The starting design is a 73-residue minibinder that lies against the flagellar protein FlhE, from Gammaproteobacteria, pairing its last strand with a strand of the target. Nothing here has been assayed: the structures and all effects on binding are computed predictions.

Target sequence: MLTNKSTNYALTIPVLGPVPAGSVITSVNYSWNLSTLPSGLTVSLCHDTTATCVNVTSSKNGSVSNFNGLDANKKFIYVFRVSGSGSIFPVAYGMSDQVIVNYN

Starting binder: MILITAIPIDEDGDDVVVEIRIRYDDDSFAPLRLRYKKTDTPQQVRDMVGRRVRALVGDVPRTDFSFAIYLAQ

Modelled complex:
């Protein structure tokens, strides 16, 4: 639930149980959505930590190669932020957010 | 919130057998099994996984689903 501007809102998508050790990413398909799209919204998709992210704001669905070669057995994080100051009105609610991890 | 990890665990000809691991709020469920064709698109697999999970946990709004699907190359 996004309520304040200049605030990071993170959704963590963990791996429930192990992916085979040594598996590496070969591409990632992503999908995100919000109940409303506030002006100044930025959406990032991150691998494991917020240090390794790709900006996915321009399209709610897509495919990226930015994580290729990285460990498939790590969580993904969506980070939502709205630039500016004050409250987000109307409040933006999280919708289904997904990753499809292609791996070797 | 429903968290889903769908992971291939076996292949049988043109079929891939997927194990679906589910956590609903604080509850874990026994894993489900699903078969998809290697020719199915990622969106088709996602939709199949979603339908299978909804059959188990009832009709929850899509806003409650967040999940990862793993497809072996």
């Amino acid at each position: 639930m996004l309520t304040n501007k200049s605030t990071n809102y993170a959704l963590t998508i963990p791996v429930l149980g192990p992916v085979p050790a040594g598996s590496v990413i070969t591409s990632v398909n992503y999908s995100w959505n919000l109940s409303t799209l506030p002006s100044g919204l930025t959406v990032s998709l991150c691998h494991d930590t917020t240090a390794t992210c790709v900006n996915v704001t321009s399209s709610k669905n897509g495919s990226v190669s930015n994580f290729n070669g990285l460990d498939a057995n790590k969580k993904f994080i969506y980070v939502f932020r709205v630039s500016g100051s004050g409250s987000i009105f109307p409040v933006a609610y999280g919708m289904s957010d997904q990753v499809i991890v292609n791996y070797n | 919130m429903i968290l889903i990890t769908a992971i291939p665990i076996d292949e049988d000809g043109d079929d891939v057998v997927v194990e679906i691991r589910i956590r609903y709020d604080d509850d874990s469920f026994a894993p489900l099994r699903l078969r998809y064709k290697k020719t199915d698109t990622p969106q088709q697999v996602r939709d199949m996984v979603g339908r299978r999970v909804r059959a188990l946990v009832g009709d929850v709004p899509r806003t409650d689903f967040s999940f990862a699907i793993y497809l072996a190359q």

Binder residues Phe67, Ile69, Leu71 and Gln73 make backbone hydrogen bonds along the target from Asp97 to Tyr103. On one side of this pairing, the binder's helix reaches target Gln98 and Ile100. On the other, its first two strands meet the target loop from Pro14 to Val19. Each variant carries replacements in the binder and is compared with the baseline, the best design so far.

## Variant 1: positions 8, 46 and 63

Replacing Pro8 to Ile, Arg46 to Gln and Thr63 to Asn is predicted to diminish binding. In the baseline, Arg46 hydrogen-bonds to target Gln98, Thr63 rests on target Met95, and Pro8 grazes target Tyr103. The shorter Gln may not reach Gln98, but the variant has no reliable pose in which to check.

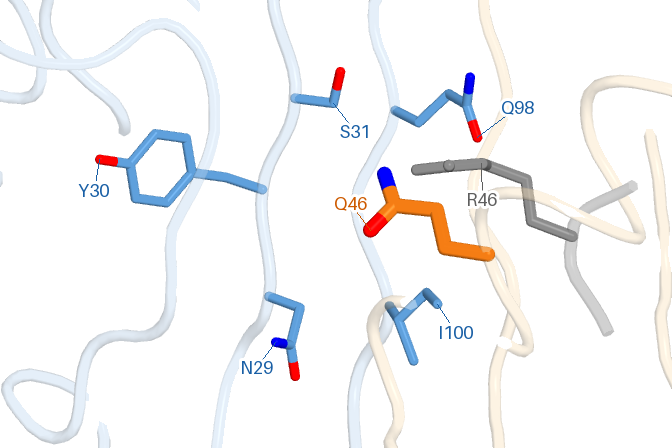
Arg46 to Gln near target Gln98 and Ile100, with the old side chain gray, the new one orange and target residues blue. Each close-up shows one of several predicted models, with close polar atoms joined by dashes; some don't hold up in repeat predictions, and the text doesn't count them.

## Variant 2: positions 67 and 70

For Phe67 to Ile with Tyr70 to His, the predicted effect is negative. The Phe67 ring lies against target Gln98, while Tyr70 covers target Val19, Val101 and Tyr103. Both side chains shrink and the binder's placement becomes uncertain, though either replacement could be responsible.

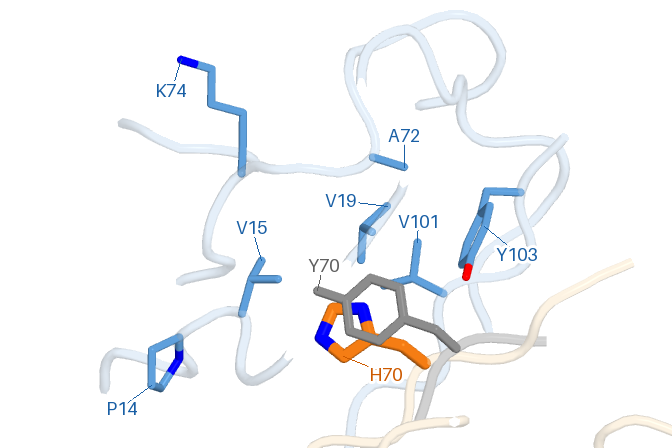
Tyr70 to His among target Val19, Val101 and Tyr103.

## Variant 3: positions 68 and 69

Ala68 to Ile together with Ile69 to Val is expected to reduce affinity. Ala68 only brushes target Ile13 and Val99, and Ile69 pairs with target Val99 and Val101 through its backbone. Both new residues suit a strand, so the old contacts do not explain why no dependable pose emerges.

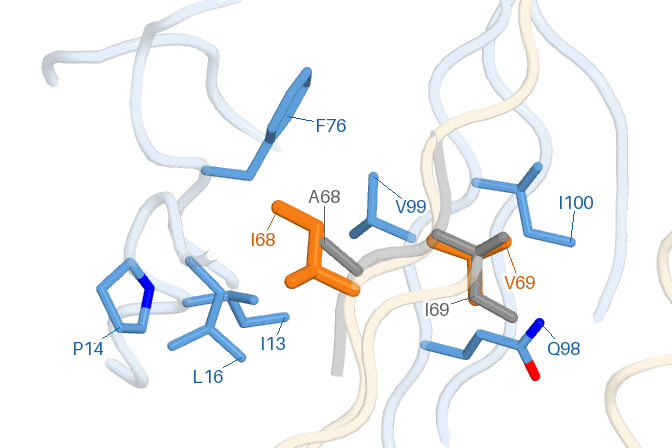
Ala68 to Ile and Ile69 to Val near target Ile13, Val99 and Ile100.

## Variant 4: positions 67 and 68

Phe67 to His and Ala68 to Gly are jointly predicted to diminish binding. The ring beside target Gln98 becomes more polar, and the methyl group near target Ile13 disappears. Glycine's flexibility could also loosen the pairing strand, although the new arrangement is too uncertain to read.

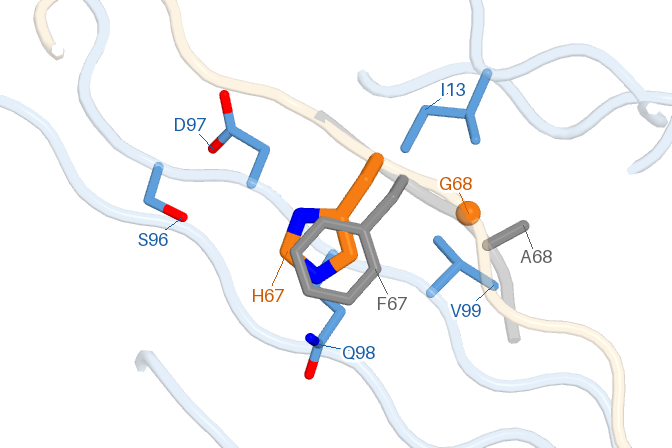
Phe67 to His and Ala68 to Gly beside target Ile13, Gln98 and Val99.

## Variant 5: positions 46, 67 and 70

The predicted effect of Arg46 to Leu, Phe67 to Ile and Tyr70 to His is negative. Added to the replacements of variant 2, Leu removes a side chain that can hydrogen-bond to target Gln98. Both binder residues resting on Gln98 are now altered, and again no clear pose appears.

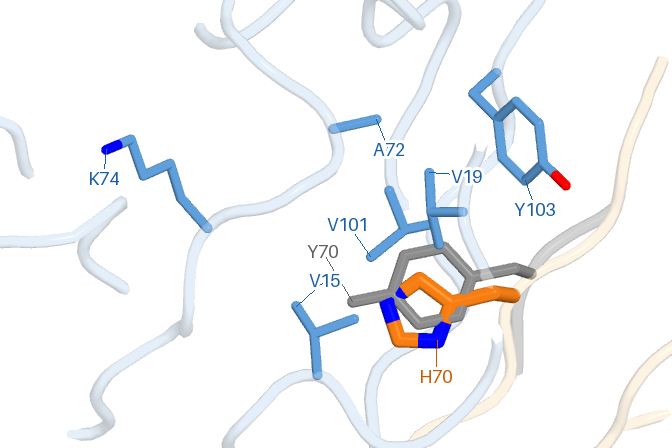
Tyr70 to His near target Val15, Val19, Val101 and Tyr103.

## Variant 6: positions 68 and 72

Ala68 to Ile with Ala72 to Pro is predicted to boost binding. Ile68 packs against target Ile13 and Val101, filling hydrophobic space that Ala hardly reaches. Pro72 keeps the contact with target Tyr103. Elsewhere, binder Arg46 gains contact with target Ile100, while binder Thr5 loses its hydrogen bond to target Leu16. Both replacements enter the baseline.

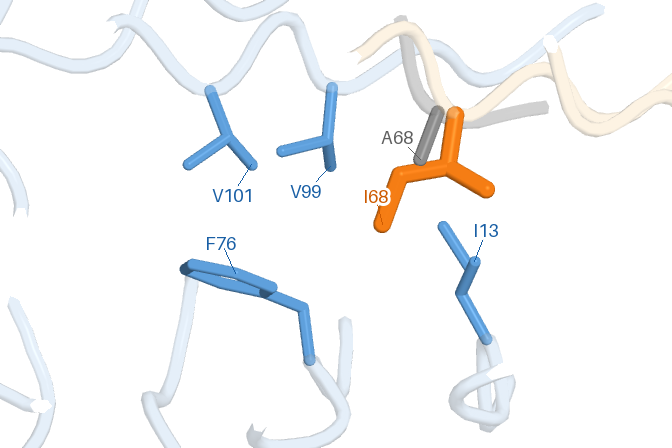
Ala68 to Ile among target Ile13, Phe76, Val99 and Val101.

## Variant 7: position 72

Returning Pro72 to Ala is expected to reduce affinity. Ile68 remains, yet the pose becomes unreliable, so the proline contributes in its own right. Both residues can touch target Tyr103; proline may offer it a broader surface or stiffen the end of the binder's strand.

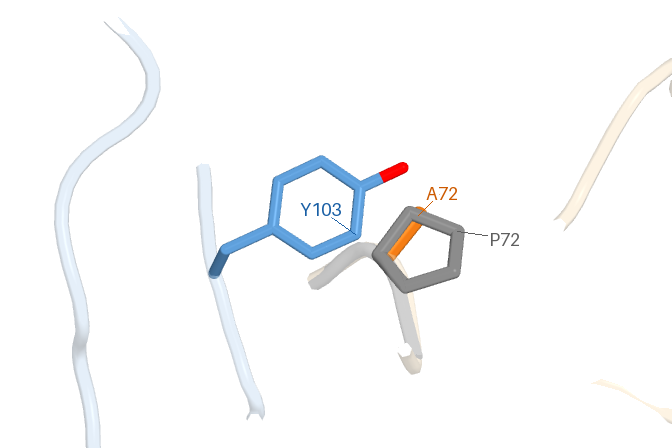
Pro72 to Ala beside target Tyr103.

## Variant 8: position 69

On its own, Ile69 to Val has a negative predicted effect. In this baseline, Ile69 leans on target Ile100 as well as pairing through its backbone. Val, one carbon shorter, gives no settled pose, which suggests that side-chain fit matters here. This replacement may also account for variant 3.

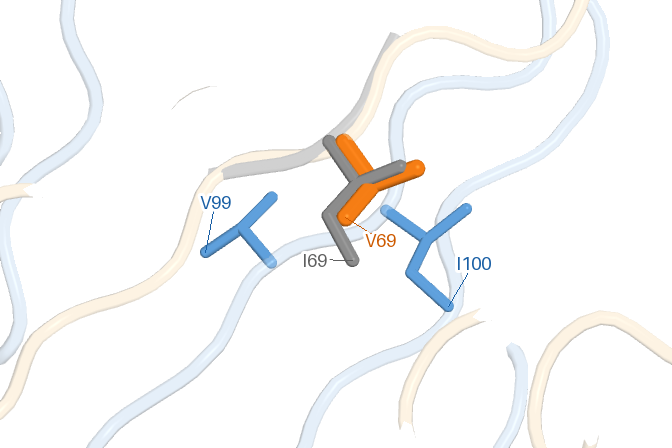
Ile69 to Val next to target Val99 and Ile100.

## Variant 9: position 7

Ile7 to Val is predicted to leave binding about the same. Ile sits against target Gly17 and Pro18, whereas Val only skims them, so this packing seems to contribute little. The baseline keeps Ile7.

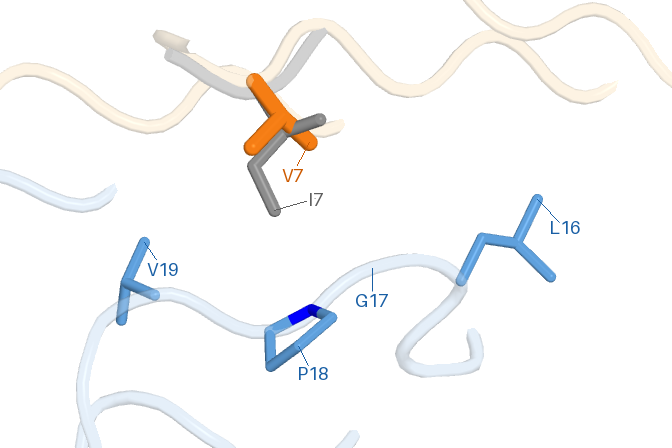
Ile7 to Val beside target Gly17 and Pro18.

## Variant 10: positions 67 and 73

Phe67 to Lys with Gln73 to Phe is expected to reduce affinity sharply. A flexible, charged chain replaces the ring on target Gln98, and Phe73 cannot form the side-chain hydrogen bond that Gln makes to target Asn102. With both ends of the paired strand altered, the binder cannot be placed with confidence.

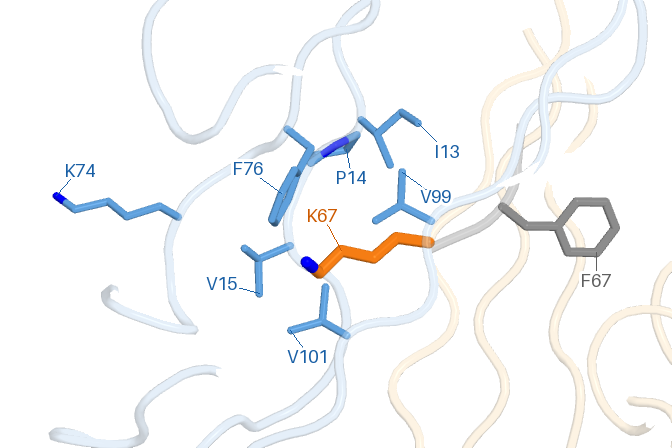
Phe67 to Lys, shown with target Ile13, Phe76, Val99 and Val101.

## Variant 11: positions 43, 63 and 70

Gln43 to Trp, Thr63 to Phe and Tyr70 to His are together predicted to boost binding. Gln43 has no steady partner, but the broad Trp ring spreads over target Asn29, Tyr30, Ser31 and Ile100. Phe63 meets target Tyr93 and Gly94, in a loop that Thr only grazes.

His70 retains the contacts of Tyr, adds target Val15 and hydrogen-bonds to the backbone of target Ala72. Binder Thr5 also regains its bond to target Leu16. All three replacements are carried forward, though their separate shares are unclear.

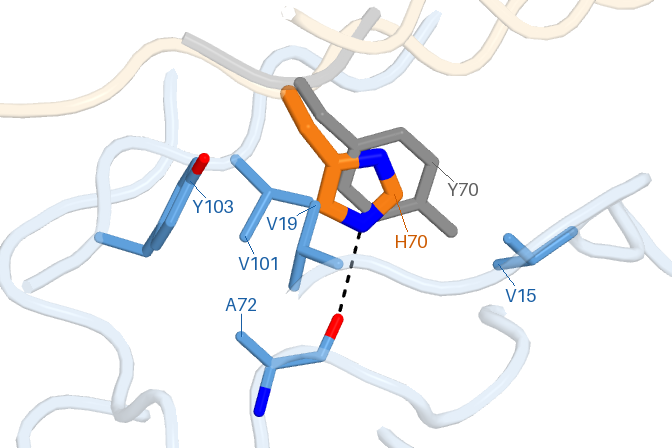
Tyr70 to His among target Val15, Val19, Ala72, Val101 and Tyr103.

## Variant 12: positions 7 and 65

The predicted effect of Ile7 to Tyr with Phe65 to Tyr is neutral. Tyr7 hydrogen-bonds to the backbone of target Leu16 and Gly17, and Tyr65 adds a backbone bond to target Asp97. However, binder Thr5 and Arg21 lose their bonds to Leu16, so gains and losses may cancel. Neither replacement is kept.

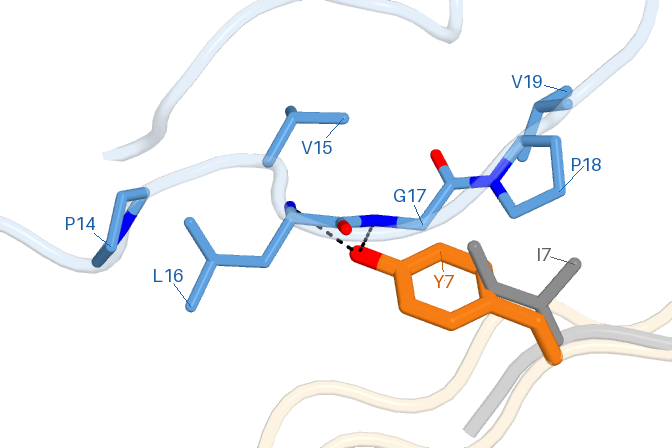
Ile7 to Tyr beside target Leu16, Gly17 and Val19.

## Variant 13: position 43

Reverting Trp43 to Gln is predicted to diminish binding greatly. Without the ring that covers target Asn29 to Ser31 and Ile100, no convincing pose remains. Since nothing else changes, this identifies Trp43 as a major support of the baseline, probably through the surface it buries.

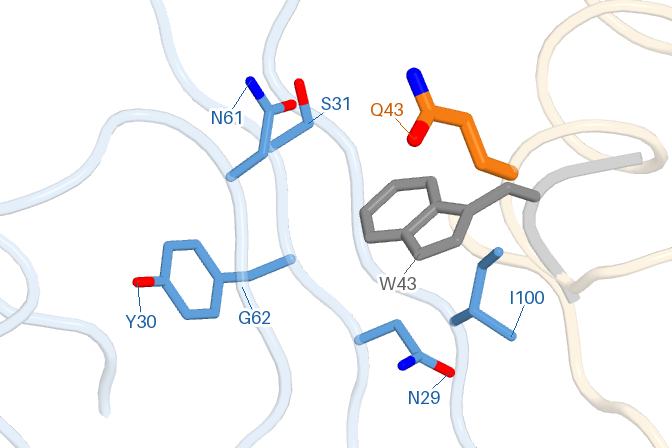
Trp43 to Gln over target Asn29, Tyr30, Ser31 and Ile100.

## Variant 14: positions 63 and 69

Phe63 to Met with Ile69 to Trp has a strongly negative predicted effect. Met removes the ring beside target Tyr93, and Trp may be too bulky for the place Ile occupies against target Ile100. The variant's own pose is uncertain, so crowding is only an inference.

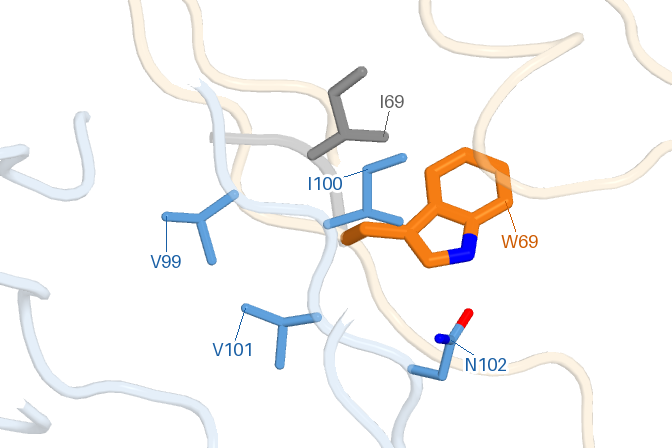
Ile69 to Trp near target Val99, Ile100 and Val101, with the variant laid onto the baseline's pose.

## Variant 15: positions 62, 63 and 69

A large reduction in affinity is expected from Arg62 to Leu, Phe63 to Trp and Ile69 to Glu. The first two alter the binder loop that meets target Tyr93 to Ser96. The third puts a charge where Ile touches hydrophobic target Ile100, a plausible cost that cannot be isolated. No trustworthy pose results.

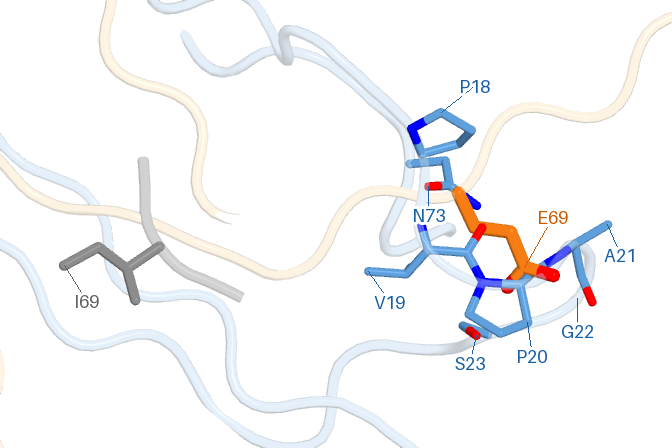
Ile69 to Glu with target Pro18, Val19, Pro20 and Asn73, the variant laid onto the baseline's pose.

## Variant 16: positions 23 and 73

Arg23 to Tyr with Gln73 to Asp is predicted to diminish binding. Tyr23 rests on target Leu16, as Arg does. The shorter Asp73 keeps its backbone pairing and hydrogen-bonds to target Thr26, but loses target Asn102. Binder Thr5 also gives up its bond to Leu16, so the cost could arise at either site.

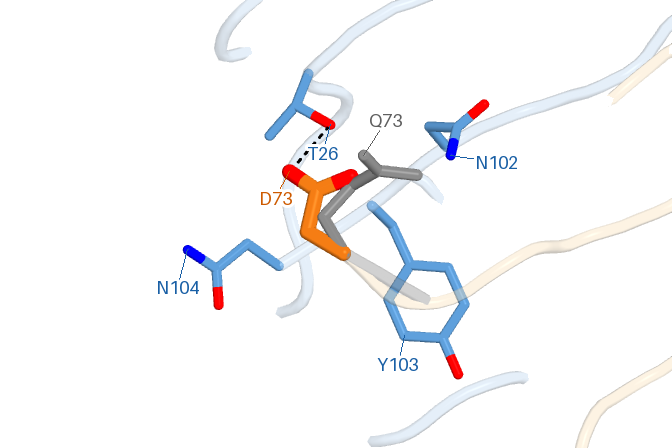
Gln73 to Asp among target Thr26, Asn102, Tyr103 and Asn104.

## Variant 17: positions 43, 69 and 72

For Trp43 to Ile, Ile69 to Trp and Pro72 to Tyr, the predicted effect is strongly negative. These disturb packing on target Asn29 to Ser31, Ile100 and Tyr103, and leave the pose unresolved. Each position has already proved sensitive alone, so any of them could contribute.

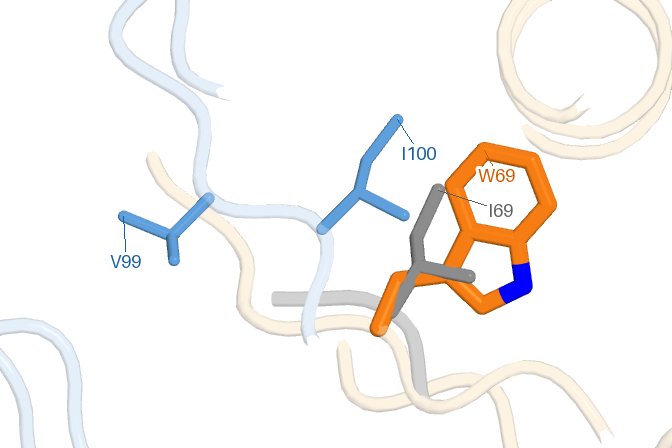
Ile69 to Trp beside target Val99 and Ile100.

## Variant 18: position 5

Thr5 to Ser is expected to enhance affinity. Ser keeps the packing and the hydrogen bond to the backbone of target Leu16, but gives up target Val15. Farther away, binder Phe65 trades packing on target Ser96 for a backbone hydrogen bond, and binder Phe63 leaves target Tyr93. These contacts do not clearly explain the gain, though a smaller side chain may fit the loop more easily. Ser5 joins the baseline.

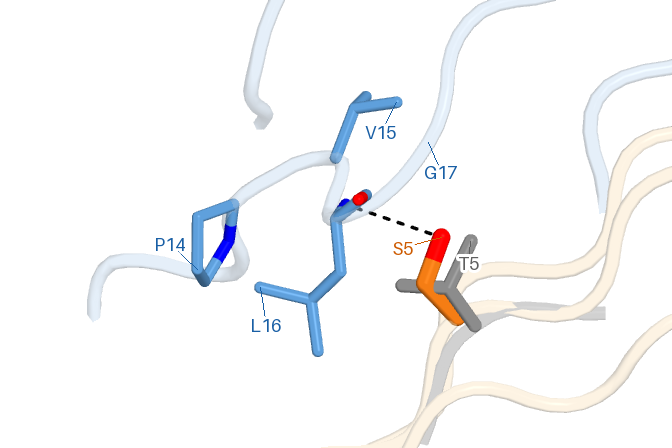
Thr5 to Ser beside target Val15 and Leu16.

## Variant 19: positions 3, 21 and 70

Leu3 to Val, Arg21 to Gln and His70 to Tyr are predicted to diminish binding substantially. Val3 still meets target Pro14 and adds Leu16, but Gln21 loses the hydrogen bond from Arg to the Leu16 backbone, as does binder Ser5 its own. Tyr70 loses target Val15 and the bond to target Ala72. The loss of these polar anchors probably matters, although no single replacement can be blamed.

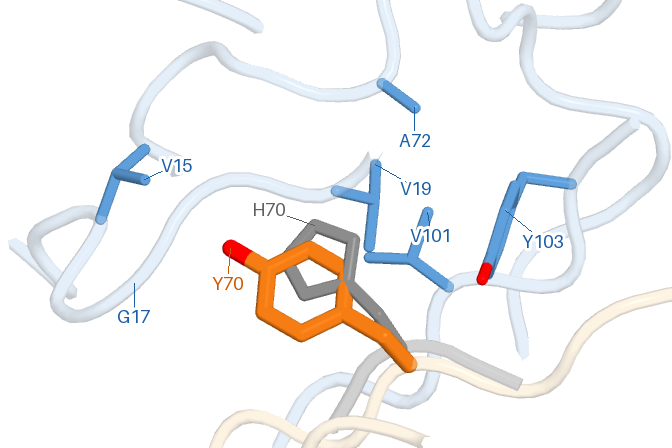
His70 to Tyr among target Val15, Val19, Ala72, Val101 and Tyr103.

## The resulting design

The best design overall is variant 18, which carries Ser5, Trp43, Phe63, Ile68, His70 and Pro72. It is predicted to bind far better than the starting design, with a confidently modelled interface.

Final binder: MILISAIPIDEDGDDVVVEIRIRYDDDSFAPLRLRYKKTDTPWQVRDMVGRRVRALVGDVPRFDFSFIIHLPQ

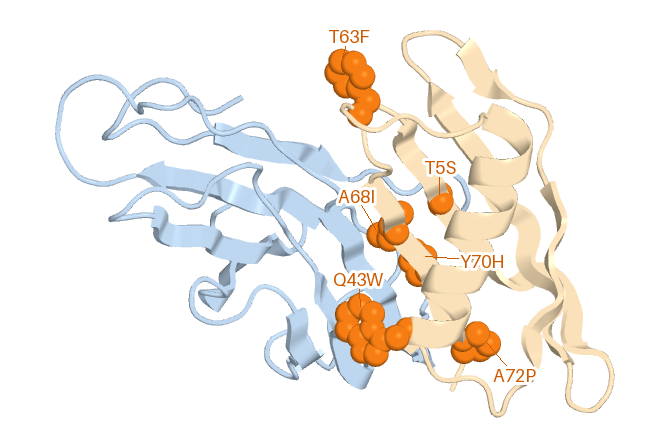
The final complex, with the target pale blue, the binder pale orange and side chains that differ from the start as orange spheres.

The predictions favor a binder strand that pairs with target Asp97 to Tyr103 and supports that pairing with well-fitted side chains. Single replacements support a broad aromatic residue, Trp, at binder position 43 over target Asn29 to Ser31 and Ile100, along with Ile at 69 and Pro at 72 against target Tyr103. They also favor the small hydroxyl side chain of Ser at 5, beside target Leu16.

Evidence from combined replacements is less direct. It favors hydrophobic Ile at binder position 68, against target Ile13 and Val101, and His at 70, where a ring can both pack and hydrogen-bond to target Ala72. It also supports keeping Phe67 and Arg46 at target Gln98, Arg21 at the target's Leu16 backbone, and Gln73 within reach of target Asn102. Binder position 7 appears tolerant, and the value of Phe63 is unresolved.

The predictions argue against shrinking Trp43, Ile69 or Pro72, and less directly against extra bulk or charge at 69, glycine at 68 or losing the phenyl ring at 67. New hydrogen bonds to the target's Leu16 loop appear to offer little when they displace existing ones.